The target is a bacteriocin immunity protein from Enterococcus.

Target sequence: MDKESKQLVHALYNSLGSNHEENYVELKEVLMKVYKKLDKPINDDLVMSRLVNYIYFKNLTQKLKFTEEQNQIITKMNEIAKTAGVNNAYKGYLGSVSQFD

Starting nanobody, numbered sequentially along the chain: EVQLVESGGRLVRTGGSLRLSCAASGRTSGRRIVGWFRQAPGKEREVVAAIRWRDGSSWHADFVKGRFTISRDNAKNTVYLQMNSLKPEDTAVYYCAAEVEEDGRFPGDIYWGQGTQVTVSS

In silico complex, binder last:
Amino acid sequence: MDKESKQLVHALYNSLGSNHEENYVELKEVLMKVYKKLDKPINDDLVMSRLVNYIYFKNLTQKLKFTEEQNQIITKMNEIAKTAGVNNAYKGYLGSVSQFD
Amino acid sequence: EVQLVESGGRLVRTGGSLRLSCAASGRTSGRRIVGWFRQAPGKEREVVAAIRWRDGSSWHADFVKGRFTISRDNAKNTVYLQMNSLKPEDTAVYYCAAEVEEDGRFPGDIYWGQGTQVTVSS
């Protein structure tokens, strides 16, 4: 079965449904890119840290709103992200979609 | 509870520079992201720049890139916005906001400052 990080990303992606609002479409794109990276056995904690930071940034700007179910998924993602130990934060990454290419 | 206080807003001429400060007090240990926002008369509030507290990674809106720089001072619990090459269209009330994590739960609480007025004259 898929590892927990992939399961959480998949669950969040599915929960967004077919929402056409551009910020939600962008998030779905980010989630797909992250999902593909998680197919490989490296950098899970770092990739998840960058994803969670992106989501927190979007929450602060009020461009995304989440359901309670989605909040619980993101909370579990953050538990994985906190184990990264090394920050993904180098200049220019916060809020960028291209960091997930 | 977290309190944010902006300062440094004033009248400046076109081409001038100004440094805004956002001082935080209270329970700041879970602070994740701090942002500068602005609201001009008759316009919606818009994000100007943001910084991740833990490591200082930053983001700037395209309309201020190259002119404004967000930074932080951990020891003083303060975030700055250095504003250079100011234009009349930068005239606005500038607000800081912080997202603060409690218990690792998403979403964190968002706290806003009272705002500081920046006026750029031609």

All structures and changes in binding described here are a computational model's predictions, not measurements.

How does the starting nanobody fare with the replacement Asp55Asn in CDR2?

Prediction: The variant ranks about the same. Asp55 only brushes the target's Ala89, and the neutral Asn55 is just as loosely placed beside target Tyr90 and Lys91. The binder's Arg52 gains a hydrogen bond to target Asn53, to no evident benefit. The negative charge seems to matter little at this peripheral site, and the starting design remains the incumbent, the best design so far.

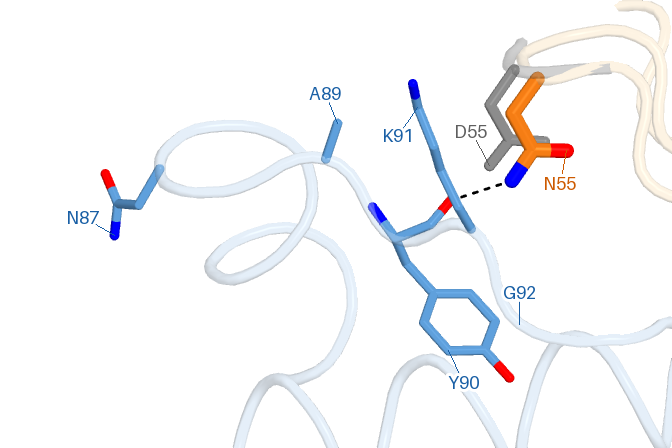
Asp55Asn near target Ala89, Tyr90 and Lys91, with the old side chain in gray, the new one in orange and target residues in blue. Throughout, dashed lines are the polar contacts of just the one model drawn; some don't hold up in repeat predictions, and the text doesn't count them.

What happens with Phe106Ser in CDR3?

Prediction: It is tolerated, ranking level with the incumbent, which stays. Phe106 lies against target Ile55, Tyr56, Asn59, Phe66, Asn71 and Ile74. Serine reaches fewer residues but hydrogen-bonds to Tyr56 and keeps the backbone bond to target Thr75. The binder's Pro107 moves from Asn71 onto Asn59 and Phe66, and its Glu99 meets Tyr56. These adjustments may make up for the missing ring.

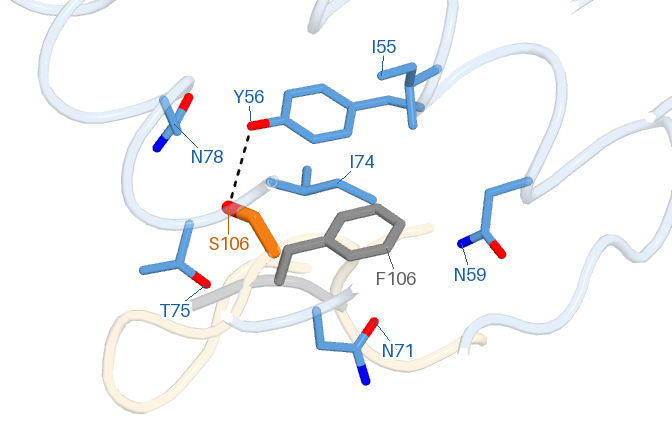
Phe106Ser among target Ile55, Tyr56, Asn59, Ile74 and Thr75.

Where does Ile110Ala, in CDR3, place the design?

Prediction: It ranks lower and is dropped. Ile110 rests against the target's Leu60, which alanine hardly reaches. New contacts elsewhere, with target Phe57, Val86 and Lys91, do not compensate, suggesting that hydrophobic cover for Leu60 is worth keeping.

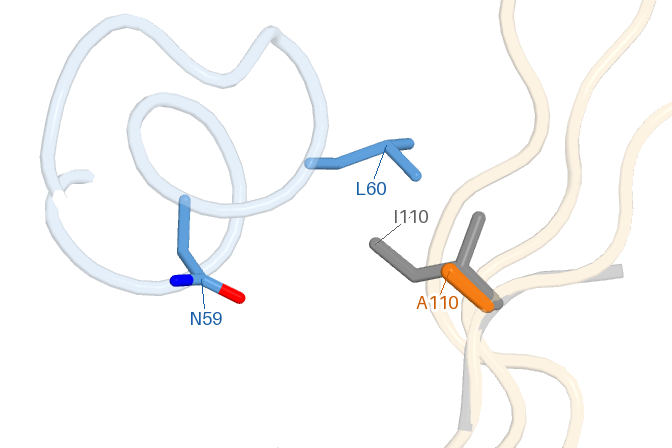
Ile110Ala beside target Asn59 and Leu60.

What is the effect of Gly35Asn in CDR1?

Prediction: The replacement is severely damaging, and the incumbent stands. Gly35 sits at the edge of contact with target Leu60, whereas the asparagine variant cannot be placed reliably on the target. Glycine has no side chain, so a plausible reading is that it leaves room for the target helix to approach.

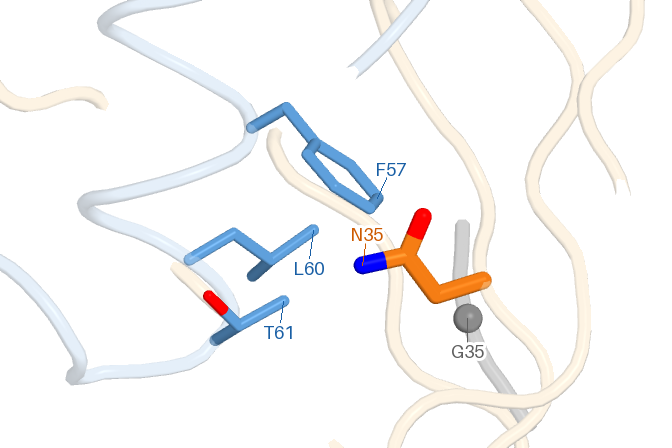
Gly35Asn with target Phe57, Leu60 and Thr61.

How do Arg52Asn in CDR2 and Phe106Met in CDR3 perform together?

Prediction: The pair ranks higher, and this variant becomes the incumbent. Arg52 presses against target Asn53, while the shorter Asn52 only skims target Asn53 and Leu94. Met106 touches fewer residues than phenylalanine but retains target Tyr56 and Ile74, which suit a flexible nonpolar chain, and the backbone bond to Thr75. The binder's Glu99 gains a hydrogen bond to target Asn59. This comparison alone cannot divide the credit between the replacements.

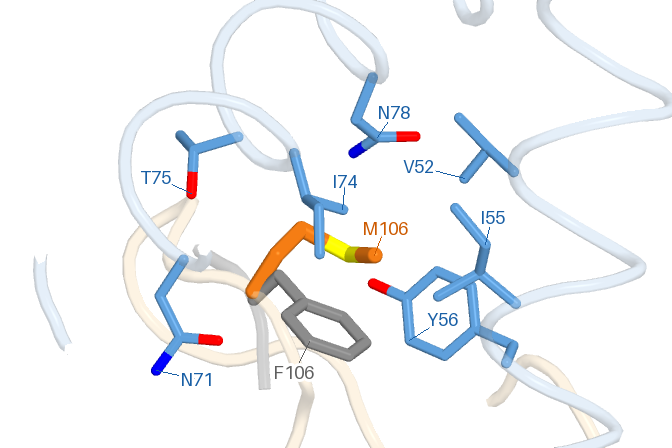
Phe106Met among target Ile55, Tyr56, Ile74 and Thr75.

What follows from combining Asp55Phe in CDR2 with Arg105Thr in CDR3?

Prediction: The variant ranks worse, so neither is kept. In the incumbent, Asp55 contacts target Ala89, and phenylalanine extends that contact to Tyr90. Arg105 grazes target Tyr56 and Thr75, threonine only Thr75. The binder's Gly104 also gains a backbone hydrogen bond to Thr75. These contacts do not explain the decline, and neither replacement can be singled out.

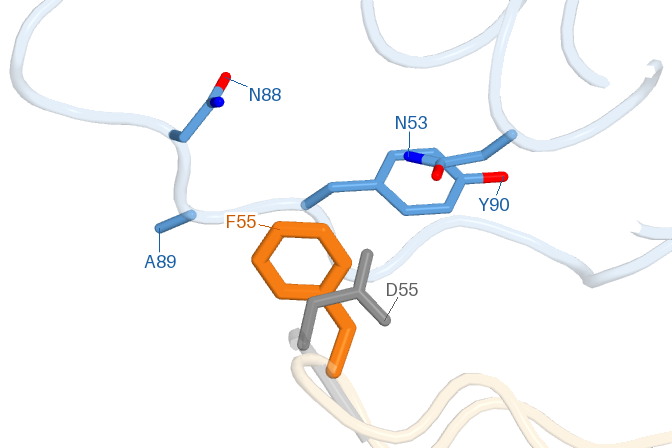
Asp55Phe near target Asn88, Ala89 and Tyr90.

How does the design respond to two leucines, Gly35Leu in CDR1 and Gly104Leu in CDR3?

Prediction: It ranks far lower, and the incumbent holds. Both glycines have only faint contact with the target. Leu35 now meets target Thr61, while Leu104 lies against target Tyr56 and Asn78, with a backbone bond to the latter. The nanobody shifts, gaining contacts with target Gln62 and Asn59, but its Arg32 and Ile33 both leave Tyr56, and Ile33 also leaves target Phe57. Added bulk at one or both sites probably pushes CDR1 off this aromatic patch.

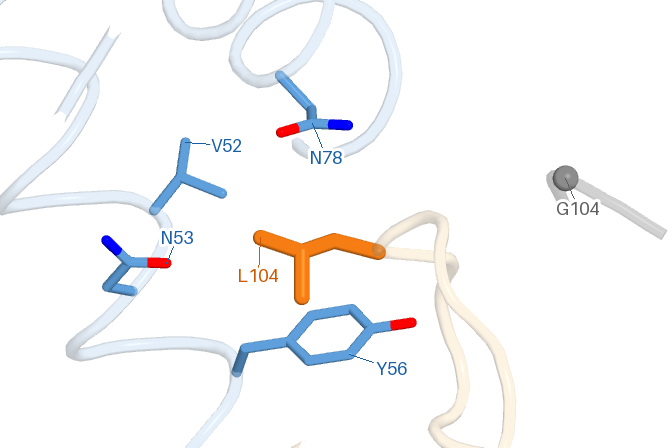
Gly104Leu near target Tyr56 and Asn78, with the old binder superimposed on the new pose.

What does Asn52Arg in CDR2 do, now that position 106 is methionine?

Prediction: It is strongly damaging, and Asn52 stays. Light contacts with target Asn53 and Leu94 give way to a complex with no dependable arrangement. Asparagine is therefore much preferred to arginine alongside Met106. Because the starting design accommodates Arg52 alongside Phe106, the penalty appears to depend on the rest of the interface.

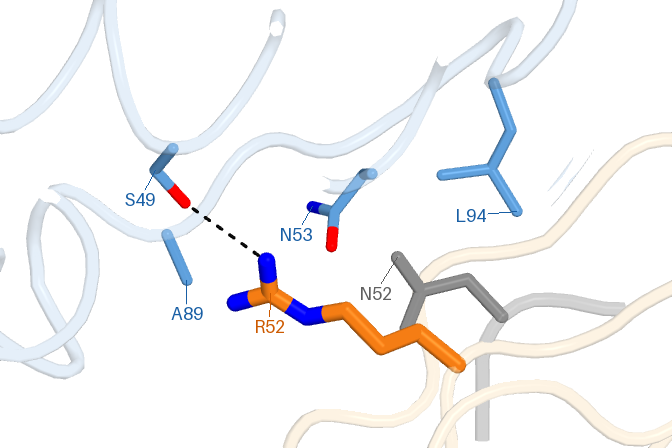
Asn52Arg with target Ser49, Asn53, Ala89 and Leu94.

Where does a variant with Ile33Tyr in CDR1 and Gly104Tyr in CDR3 land?

Prediction: It ranks much worse and is set aside. Ile33 nestles among target Tyr56, Phe57, Leu60 and Leu94, and Gly104 lightly touches target Thr75. With both tyrosines, no trustworthy binding geometry emerges. A large ring could crowd either site, but the pair does not reveal which is responsible.

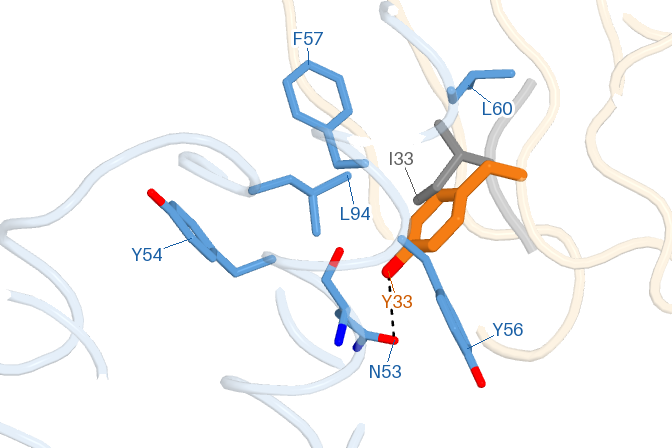
Ile33Tyr among target Tyr56, Phe57, Leu60 and Leu94.

How does Gly108Lys in CDR3 compare with the incumbent?

Prediction: The replacement is advantageous and is carried forward. Gly108 brushes target Tyr56 and Asn59, yet lysine makes no consistent contact at all. The binder's Glu99 gains a hydrogen bond to the backbone of target Leu60, while its Met106 loses the backbone bond to target Thr75. Direct contacts do not account for the gain, which may come from a change in the loop's shape or charge.

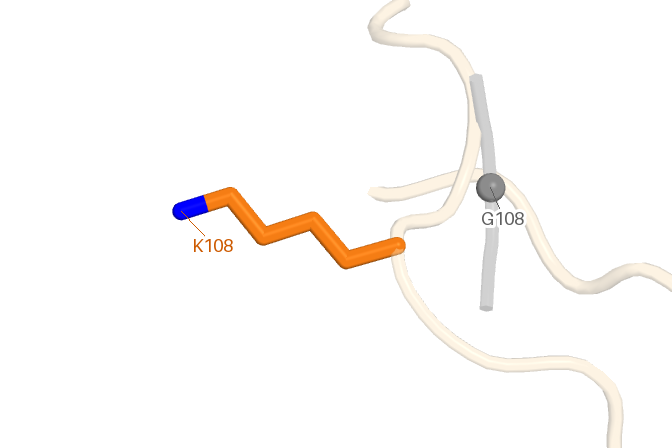
Gly108Lys, with the old binder superimposed on the new pose and no target residue near enough to show.

What comes of Glu99Asn in CDR3?

Prediction: This variant ranks better and takes over as the incumbent. Glu99 lies against target Tyr56 and Leu60 and hydrogen-bonds to Asn59 and the Leu60 backbone. Asn99 keeps the Tyr56 contact and the Asn59 bond, but its backbone partner is now Tyr56. The binder's Arg105 gains a backbone bond to Tyr56 as its Glu101 loses a bond there, and its Asn52 replaces Ile33 against target Leu94. A short, neutral amide that both donates and accepts hydrogen bonds may suit this uncharged patch better than a carboxylate.

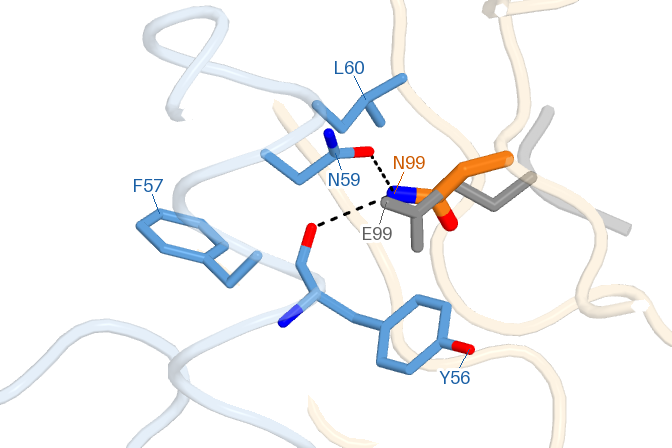
Glu99Asn beside target Tyr56, Phe57, Asn59 and Leu60.

What is the result of Ser58Thr in CDR2?

Prediction: The ranking is essentially unchanged, so serine stays. Both residues only skim target Leu94, and the extra methyl group seems to find little to do. A new contact between binder Asp55 and target Lys91 brings no clear advantage.

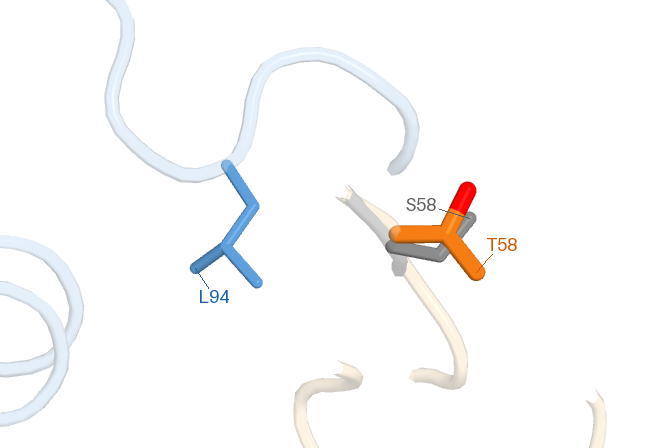
Ser58Thr near target Leu94.

How does Arg54Lys in CDR2 fare?

Prediction: It is tolerated without displacing the incumbent. Arginine's slight contact with target Val86 disappears, as does the packing of binder Asn52 against target Leu94. Lysine preserves the positive charge, and the position appears to contribute little directly.

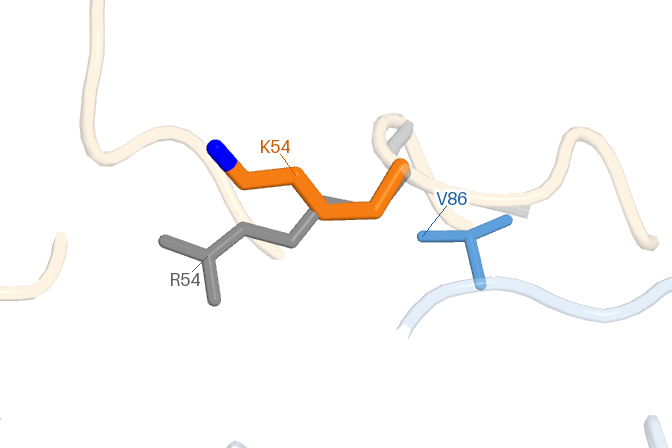
Arg54Lys near target Val86.

What happens with Asn99Tyr in CDR3?

Prediction: The variant ranks far worse and is discarded. Asn99 hydrogen-bonds to the target's Asn59 and Tyr56 backbone, whereas the tyrosine variant yields no credible placement. The ring is probably too large for a site so close to the target helix, and it could hardly reproduce the amide's bonds.

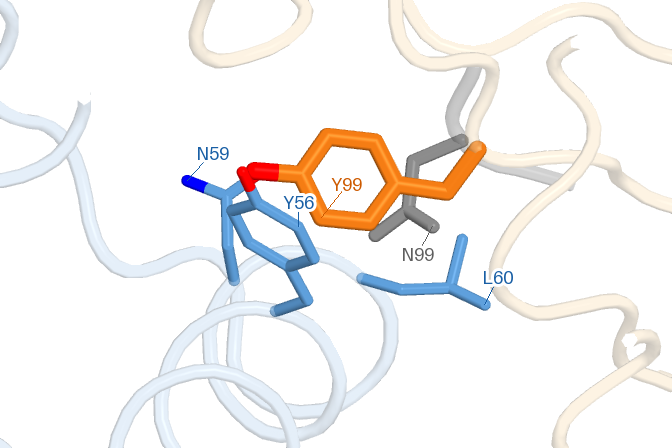
Asn99Tyr with target Tyr56, Asn59 and Leu60.

Where does Asn52Trp in CDR2 leave the design?

Prediction: It ranks lower, so asparagine is retained. In this incumbent, Asn52 hydrogen-bonds to target Asn53 and rests on Leu94. Tryptophan also bonds to Asn53 but leans on it instead of Leu94. Meanwhile, binder Ile33 loses its packing against target Phe57, and binder Asn99 its packing against target Tyr56. The bulky indole seems to fit locally at the expense of central contacts.

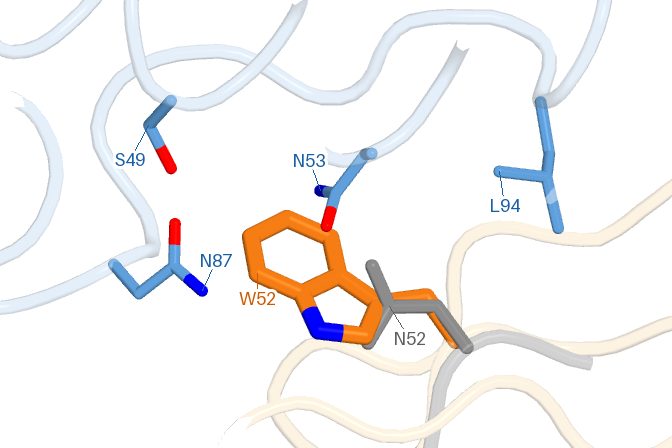
Asn52Trp among target Ser49, Asn53, Asn87 and Leu94.

What is the joint effect of Ser58Tyr in CDR2 and Gly104Ala in CDR3?

Prediction: The combination is damaging, and the incumbent remains. Where serine only grazes target Leu94, Tyr58 forms backbone-to-backbone hydrogen bonds with target Gly92 and Leu94, and packing increases elsewhere. However, Gly104's backbone bond to target Asn78 gives way to a faint contact between alanine and target Thr75. The binder's Arg105 loses its backbone bond to target Tyr56 and its salt bridge with Glu68, and binder Asn52 leaves Leu94. The CDR3 losses may outweigh the gains, though this pair cannot separate the two replacements.

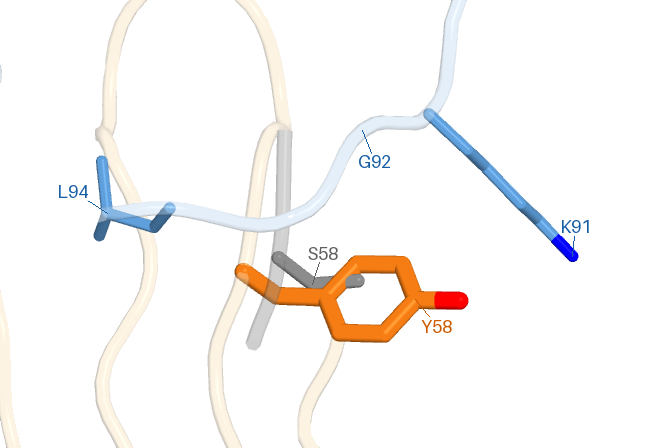
Ser58Tyr beside target Lys91, Gly92 and Leu94.

How does Asn99Val in CDR3 compare?

Prediction: Valine ranks worse and is not adopted. It sits against target Tyr56 and Leu60, but its nonpolar side chain cannot make either of asparagine's hydrogen bonds. In the binder's CDR1, Arg31 takes up contacts with target Val52, Asn53 and Tyr56, while Arg32 gives up target Asn53, Tyr56 and Asn78. Hydrophobic contact alone appears to be a poor substitute for polar bonds at position 99.

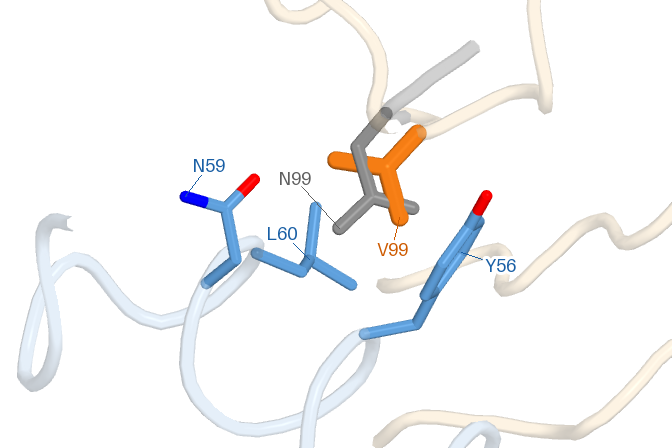
Asn99Val with target Tyr56, Asn59 and Leu60.

What does Gly104Ala in CDR3 do by itself?

Prediction: It ranks lower, and glycine stays. The backbone hydrogen bond switches from target Asn78 to Thr75. Glycine may permit a loop shape that even a methyl group disfavors. This replacement could thus account for the decline when paired with Ser58Tyr, whose own effect remains unknown.

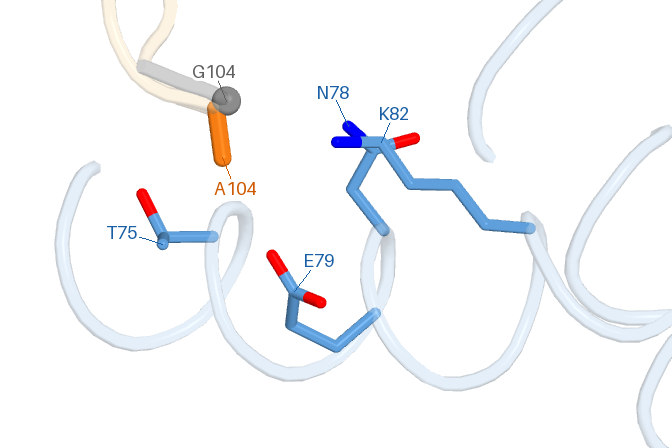
Gly104Ala near target Thr75, Asn78, Glu79 and Lys82.

How does the design respond to Asp55Ser in CDR2?

Prediction: It ranks on a par with the incumbent, which is kept. Aspartate's glancing contacts with target Asn53, Val86 and Lys91 are exchanged for serine's closer contact with target Ala89. As with asparagine here, removing the charge seems to cost little.

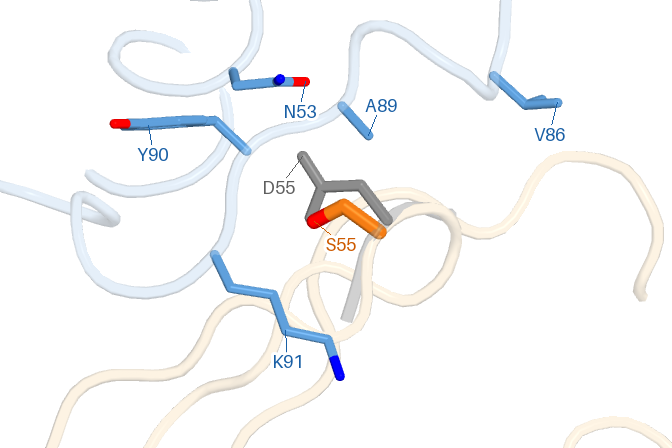
Asp55Ser among target Asn53, Val86, Ala89 and Lys91.

The best design overall carries Arg52Asn, Glu99Asn, Phe106Met and Gly108Lys. It ranks far higher than the start, and its interface is predicted with confidence.

Final sequence: EVQLVESGGRLVRTGGSLRLSCAASGRTSGRRIVGWFRQAPGKEREVVAAINWRDGSSWHADFVKGRFTISRDNAKNTVYLQMNSLKPEDTAVYYCAANVEEDGRMPKDIYWGQGTQVTVSS

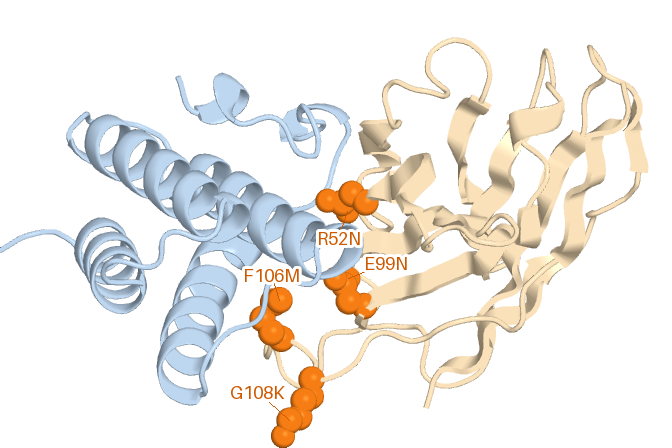
The final complex, with the target in pale blue, the binder in pale orange and side chains that differ from the start as orange spheres.

Against this target, the predictions favor a binder that covers the helix bearing Tyr56, Phe57 and Leu60 with nonpolar side chains. The binder's Ile33 touches all three, its Phe37 and Ile110 cover Leu60, and its Ala50 and Trp59 meet Phe57. Binder Met106 extends the cover toward target Phe66 and Ile74, although the tolerance for serine suggests that a large side chain is not essential there.

Around this core, the predictions favor compact amides at binder positions 52 and 99, the first bonding to target Asn53 and the second to target Asn59 and the Tyr56 backbone. The binder's Arg32 bonds to target Asn53 and Asn78, and its Glu101 and Arg105 form salt bridges with target Lys82 and Glu68, respectively, though no variant isolates their value. Lysine is preferred to glycine at binder position 108, apparently for indirect reasons.

Modest replacements at binder positions 54, 55 and 58 make little predicted difference. The changes to avoid are adding side chains at Gly35 or Gly104, trimming Ile110 to alanine, placing tyrosine or valine at 99, and placing arginine or tryptophan at 52 alongside Met106.